User: The target is a Cthe-2314-like HEPN domain-containing protein from Flavobacteriaceae: MPYNKIVPPKYNETNAVLNSYFYFDQAIISTLDFALEDLTDLYNLSIEPIIKKDEFLTEQARKHPIPMDIETDEDYRLMRINQGISEQGSKINSMASFLNQVTAIYLWVIVEQTENKLINLIENTLQGNDKHNGFTDWKRRKKYFKALNVKVEGFKAYFDVLELQKFNNKAKHLGKVDKELANIKTFKGKENIPLEHVTVPIEKYLNQSYYYILELFNQVAKEIFPKKNEL

The starting binder is a nanobody: QVQLVESGGRLVQTGGSLRLSCAASGDTSNIRIMGWFRQAPGKEREFVAAIVIVNGNTYYADSVAGRFTISRDNAKNTVALQMNSLKPEDTAIYYCAAIVYSPSLKRSDYWGQGTQVTVSS

Predicted starting complex, target first:
Amino acid sequence: MPYNKIVPPKYNETNAVLNSYFYFDQAIISTLDFALEDLTDLYNLSIEPIIKKDEFLTEQARKHPIPMDIETDEDYRLMRINQGISEQGSKINSMASFLNQVTAIYLWVIVEQTENKLINLIENTLQGNDKHNGFTDWKRRKKYFKALNVKVEGFKAYFDVLELQKFNNKAKHLGKVDKELANIKTFKGKENIPLEHVTVPIEKYLNQSYYYILELFNQVAKEIFPKKNEL
Amino acid sequence: QVQLVESGGRLVQTGGSLRLSCAASGDTSNIRIMGWFRQAPGKEREFVAAIVIVNGNTYYADSVAGRFTISRDNAKNTVALQMNSLKPEDTAIYYCAAIVYSPSLKRSDYWGQGTQVTVSS
């Protein structure tokens, strides 16, 4: 399984457009930016020693080929070395899988909390309702946005975020690819495989979640928030 | 359902000050933003200043920032525009505006009839 650092989301001019609307607090976008940068940095600090260990183990395996027959003291030494390589390889693979699952789970937390911050902004500022608690269910948040004429299912990033949501759910509750997850292209043919043996596109999830949220904010602002130079 | 009445527009000299007032009446409980726009002869109406009712945050066009101050009266249905360091370029009809949102988040805008401000050289 390849171990790679990820690249943080790139600056997007959508933030500048959002400043042209009343109420649309730049702090809500800055909070998202900081959360995703921190998540990216933590991921990279955590995966870097795994990458270096994998490179070391790969070199050790090349230097110490498994003997065809085990007869000499040298043959036994090479087998013990290769057993150690295998054990260390298994450990770093388990750590990387755990990191990917934790990262996906918390990325989904960020998406959910950011959607609810937008809903609470709308309710507080445009309805005078400071007691709205948001929704814990994505279906209800999507229904809320649809009532504002914003259909998130039409966003370019939607299906990548849907894939994240489904993976997050199975990582929390099942630990393996079930039938539902296996219907998604990334997991096709992997039904019943433990999630620790599945590669997921964490960088893609992170970037598409960012673009999904920015598109959501842009469309909501356009639909219902007053623009500063237009009444 | 909402009526807005501006007052205070008059002739002033360059560098002078003027205070405009806007009183809202009718079904005012759902007003979310009040603000001022202005229109000079032959020009499009332009944003001047706004105040968000729920939190009192204020917003200004760049052309008036630091010279004009929007404020809300202790009675929640009146806003004022304090205009200092007036320039001939500030000459316009000043309109009060209010934005109301329905429970279904449908926006309605209300406008006053305007008050003339003239800044002489």

Where does it sit?

Reply: It covers the target's helical residues T125, L126, Q127, L148 and I224, along with F22, Y23 and a C-terminal loop bearing P226, K228 and L231. Numbering runs sequentially along each chain, with no antibody scheme. All structures and outcomes here are computed rather than measured, and real binding may differ.

User: Round 1 is I33L/Y101L/P103Q/L105F. In CDR1, I33 touches target F22, Y23 and P226. In CDR3, Y101 meets target L126 and I224, hydrogen-bonding to the latter's backbone; P103 grazes target Q127; and L105 lies against target I122, L126, Q127 and L148. Which binds more tightly, variant or start?

Reply: The start is predicted to, so it remains the incumbent, our best design so far. The variant has no reliable pose. Losing the tyrosine's hydrogen bond may contribute, but the four changes can't be separated.

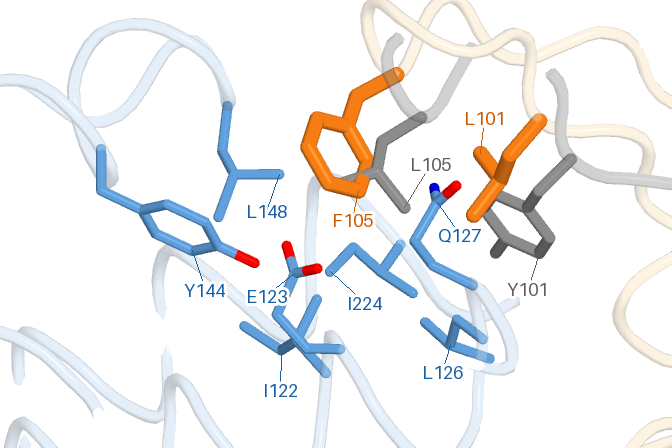
L105F and Y101L near target L126, L148 and I224, with old side chains gray, new ones orange and target residues blue. Here and below, any dashes link polar atoms that lie close in one sampled model; a bond that most other predictions lack is treated as absent in the text.

User: Round 2 is I33R/A50S/V54I/Y59H. Besides I33, it alters CDR2, where A50 touches target F22, V54 meets target T125, and Y59 rests on target F22 and K228. Upgrade or downgrade?

Reply: A large predicted downgrade, with no dependable placement. Putting more polar side chains around target F22 may spoil a hydrophobic contact.

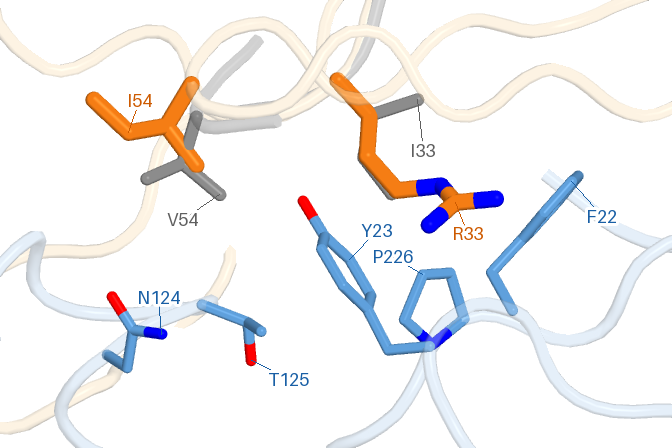
I33R and V54I, overlaid on the earlier pose near target F22, Y23 and T125.

User: Round 3 is V52L/Y101R/R107S/D109L. V52 in CDR2 touches target Y23. In CDR3, Y101 meets target L126 and I224, R107 lies against target P226, and D109 brushes target L231. Does this bind more tightly than the incumbent?

Reply: No, predicted binding is far weaker, and the pose is uncertain. Removing a ring and rearranging CDR3's charges are both plausible causes.

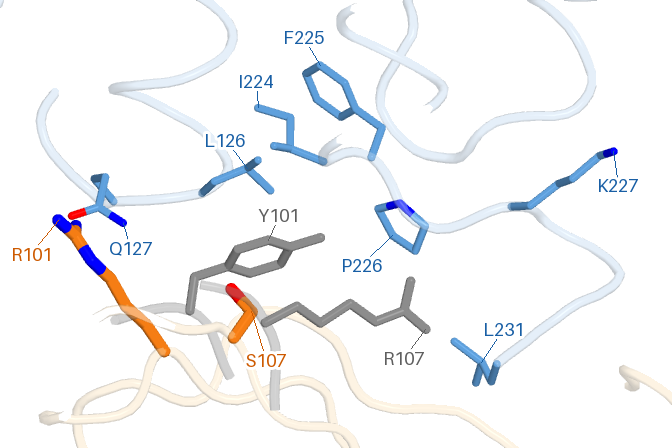
Y101R and R107S, overlaid on the earlier pose near target L126, I224 and P226.

User: Round 4 is S102Y, in CDR3, where the serine's backbone hydrogen-bonds to target Q127. Does it make binding better?

Reply: Yes, predicted binding goes up, and this variant becomes the incumbent. Y102 keeps the same backbone bond and adds no contact, so the contacts don't explain the gain.

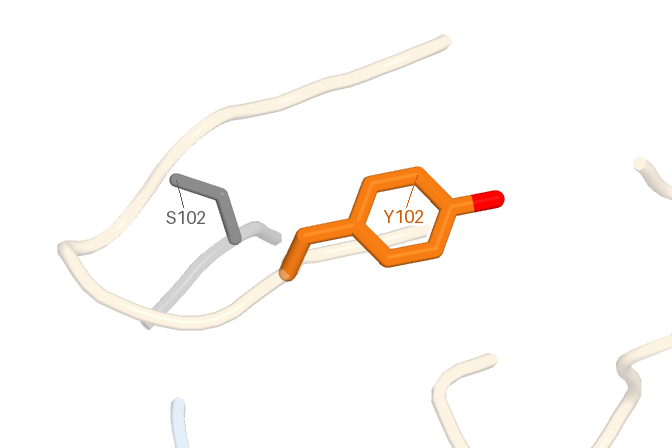
S102Y, with no target residue close enough to be drawn.

User: Say round 5 adds D109E, where the aspartate only just reaches target L231. Gain, loss or no real change?

Reply: A large predicted loss, with no trustworthy pose. Glutamate keeps the charge and adds just one methylene. The faint contact doesn't account for this; perhaps D109 helps shape CDR3.

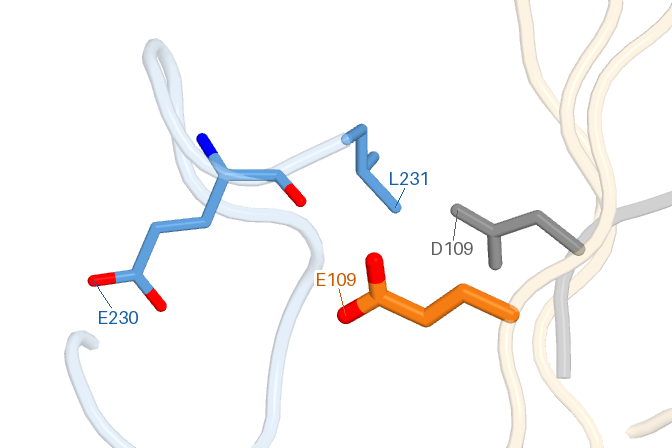
D109E beside target E230 and L231.

User: Round 6 is R32S, in CDR1. R32 lies against target L126 and Q127 and hydrogen-bonds to their backbones, while its own backbone bonds to target Y23. Keep, cut or indifferent?

Reply: Cut; modelled binding worsens sharply, and the binder can't be placed reliably. Serine is probably too short to replace arginine's hydrogen bonds at the end of that target helix.

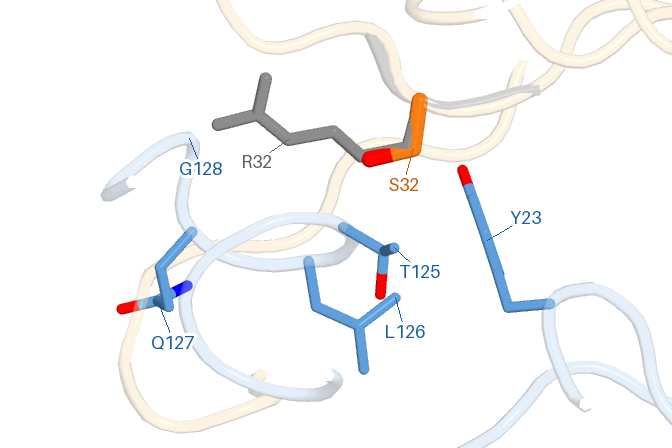
R32S, overlaid on the earlier pose near target Y23, L126 and Q127.

User: Round 7 is L105F alone. The leucine touches target I122, L126, Q127 and L148. Which binds more tightly, variant or incumbent?

Reply: Neither; they look equivalent in the prediction, so L105 stays. F105 keeps those contacts and also reaches target I224. This largely hydrophobic patch seems to accept a ring without rewarding it.

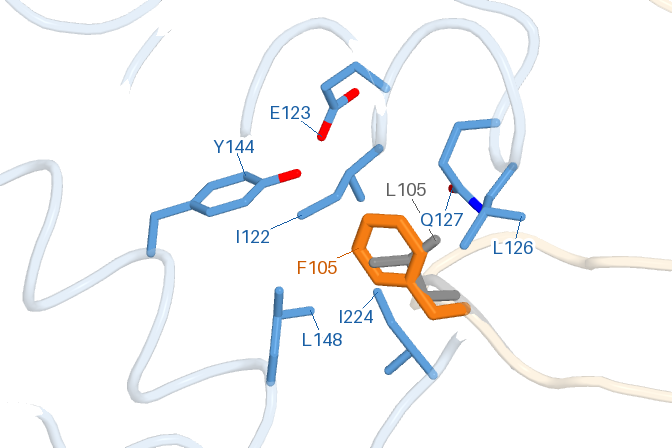
L105F among target I122, L126, L148 and I224.

User: Round 8 is R107N, replacing the arginine that rests on target P226. Is that an upgrade or a downgrade?

Reply: A steep downgrade in predicted binding, leaving no clear pose. Asparagine lacks both arginine's reach and its charge, and either could matter.

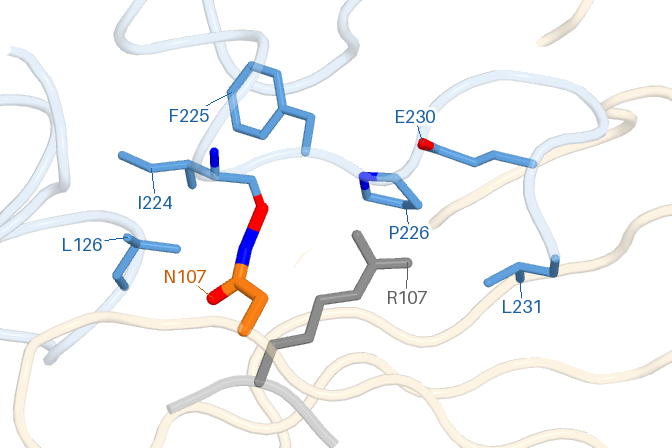
R107N near target I224, F225 and P226.

User: Round 9 is I33V/V52F/I99V/Y101R. I33 and V52 share target Y23, I99 in CDR3 touches target P226 and L231, and Y101 now meets target P226 as well as L126 and I224. Is binding tighter than the incumbent's?

Reply: No, it is predicted to be weaker, and the new contacts are uncertain. Shortening both isoleucines and replacing the tyrosine may thin the packing around target P226, though no change is isolated.

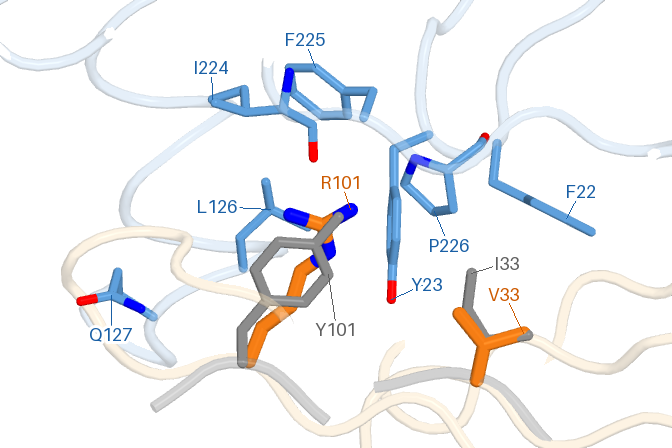
Y101R and I33V, overlaid on the earlier pose near target Y23, I224 and P226.

User: Round 10 is A50V/Y59T/Y101R/R107T. A50 and Y59 contact target F22, while Y101 and R107 contact target P226. Does this improve binding?

Reply: No, it is expected to bind much worse, and no convincing pose emerges. Every variant carrying Y101R has lost ground, which suggests that charge suits target L126 and I224 poorly, but each carries other changes too.

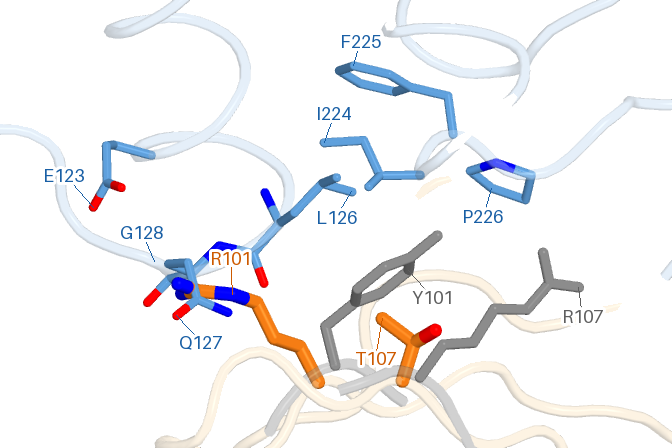
Y101R and R107T, overlaid on the earlier pose near target L126, I224 and P226.

User: Suppose round 11 puts R107M at that contact with target P226. Gain, loss or no real change?

Reply: A heavy computed loss, again without a reliable pose. Methionine is long and can pack against proline, so length alone seems insufficient. Together with R107N, this points to arginine's charge or hydrogen-bonding tip.

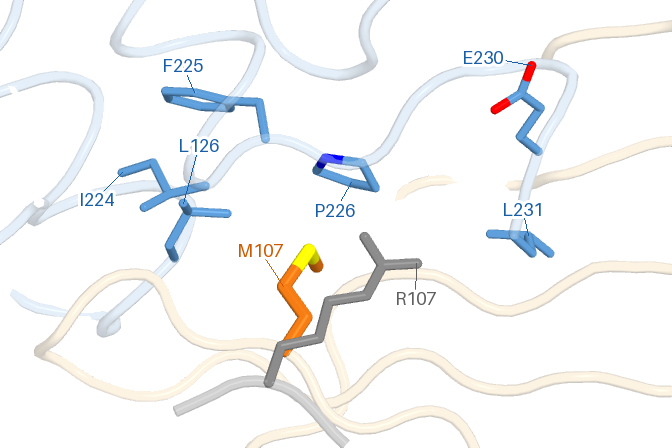
R107M, overlaid on the earlier pose near target I224, P226 and E230.

User: Round 12 is I99V/Y101I/L105F/D109M, all in CDR3. I99 touches target P226 and L231, Y101 and L105 share target L126, and D109 skims target L231. What's the call: keep, cut or indifferent?

Reply: Cut; predicted binding falls a long way, and the placement is unresolved. L105F is neutral alone, so suspicion falls on the other changes or their combination.

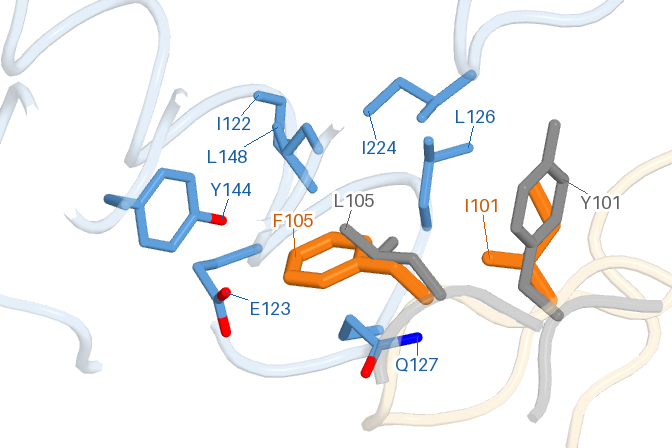
L105F and Y101I, overlaid on the earlier pose near target L126, L148 and I224.

User: Round 13 is A50Y/V54F/Y59R/Y101F. A50 touches target F22, V54 target T125, and Y59 target F22 and K228. Y101 meets target L126, I224 and P226 and bonds to the I224 backbone. Which binds more tightly, variant or incumbent?

Reply: The variant, by a wide predicted margin, and it becomes the incumbent. The pose shifts. Y50 lies against target F225 and P226, and F54 covers target L126, Q127 and G128. R59 hydrogen-bonds to the backbone of target S20, and F101 sits among target L126, L148 and I224.

Unchanged residues adjust too. Binder I33 gains target I224 and F225. Binder R32 gains a hydrogen bond to target Q127, but loses its packing there and its bonds to that residue's backbone and to target Y23. The added rings probably fill hydrophobic surface better, though no single change can take the credit.

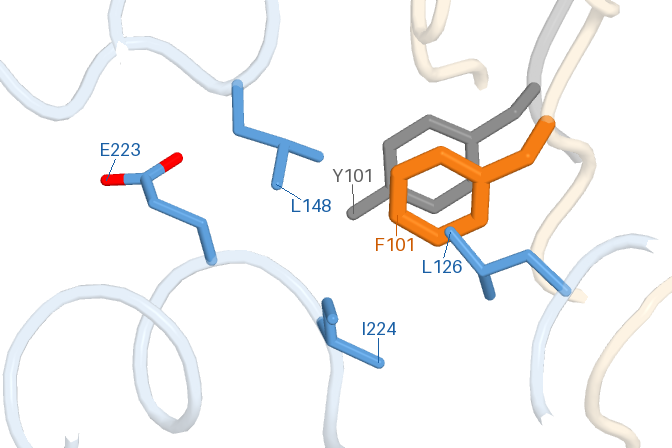
Y101F, with the two binders overlaid near target L126, L148 and I224.

User: Round 14 is I33L/P103D/L105E/R107S. In this pose, I33 touches target I224, F225 and P226, and P103 grazes target Q127. L105 meets target Y144, A147 and L148, and R107 hydrogen-bonds to the backbones of target E223 and I224. Upgrade or downgrade?

Reply: A large predicted downgrade, with no credible pose. Glutamate would put charge on a hydrophobic patch, and serine probably can't reach the backbone that arginine binds. Either could contribute.

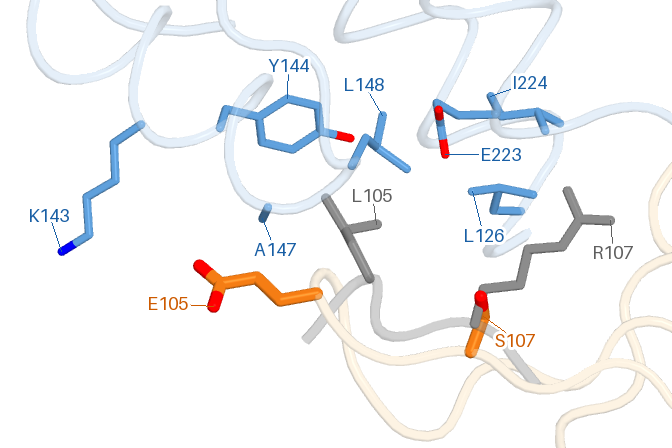
L105E and R107S, overlaid on the earlier pose near target Y144, L148 and E223.

User: Which design is best overall?

Reply: The round 13 design, carrying A50Y/V54F/Y59R/Y101F/S102Y: QVQLVESGGRLVQTGGSLRLSCAASGDTSNIRIMGWFRQAPGKEREFVAYIVIFNGNTRYADSVAGRFTISRDNAKNTVALQMNSLKPEDTAIYYCAAIVFYPSLKRSDYWGQGTQVTVSS

It is predicted to bind far better than the start, with moderate confidence in its interface.

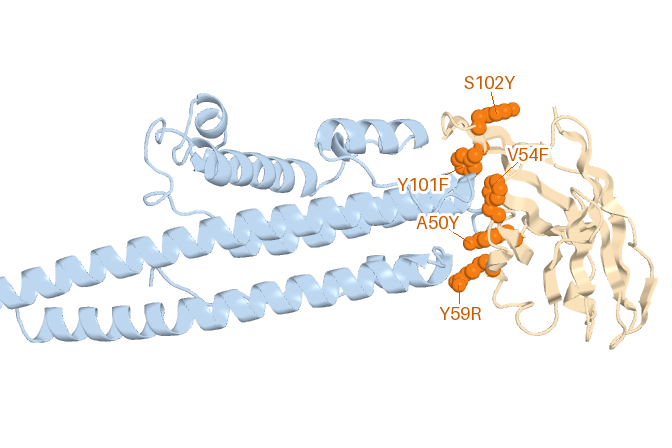
The whole final complex, with the target pale blue, the binder pale orange and side chains that differ from the start as orange spheres.

User: What does this target want from a binder?

Reply: The predictions favor hydrophobic cover over its helices and C-terminal loop. Binder F54, F101 and L105 cover the area around target L126 and L148, while binder I33 and Y50 meet target F225 and P226. Binder I99 and framework residues F37 and W111 gather around target L231. The rings at 50, 54 and 101 are supported as a set with R59, whereas tyrosine at 102 helps by itself, for unclear reasons.

They also favor arginines that reach the target's backbone: binder R32 to target L126, R59 to target S20, and R107 to target E223 and I224.

Single changes in the earlier pose argue against shrinking binder R32 to serine, replacing R107 with a neutral residue, or lengthening D109 to glutamate. Combined changes suggest, less firmly, avoiding charge at binder positions 33, 101 and 105, and avoiding loss of the aromatic ring at 101.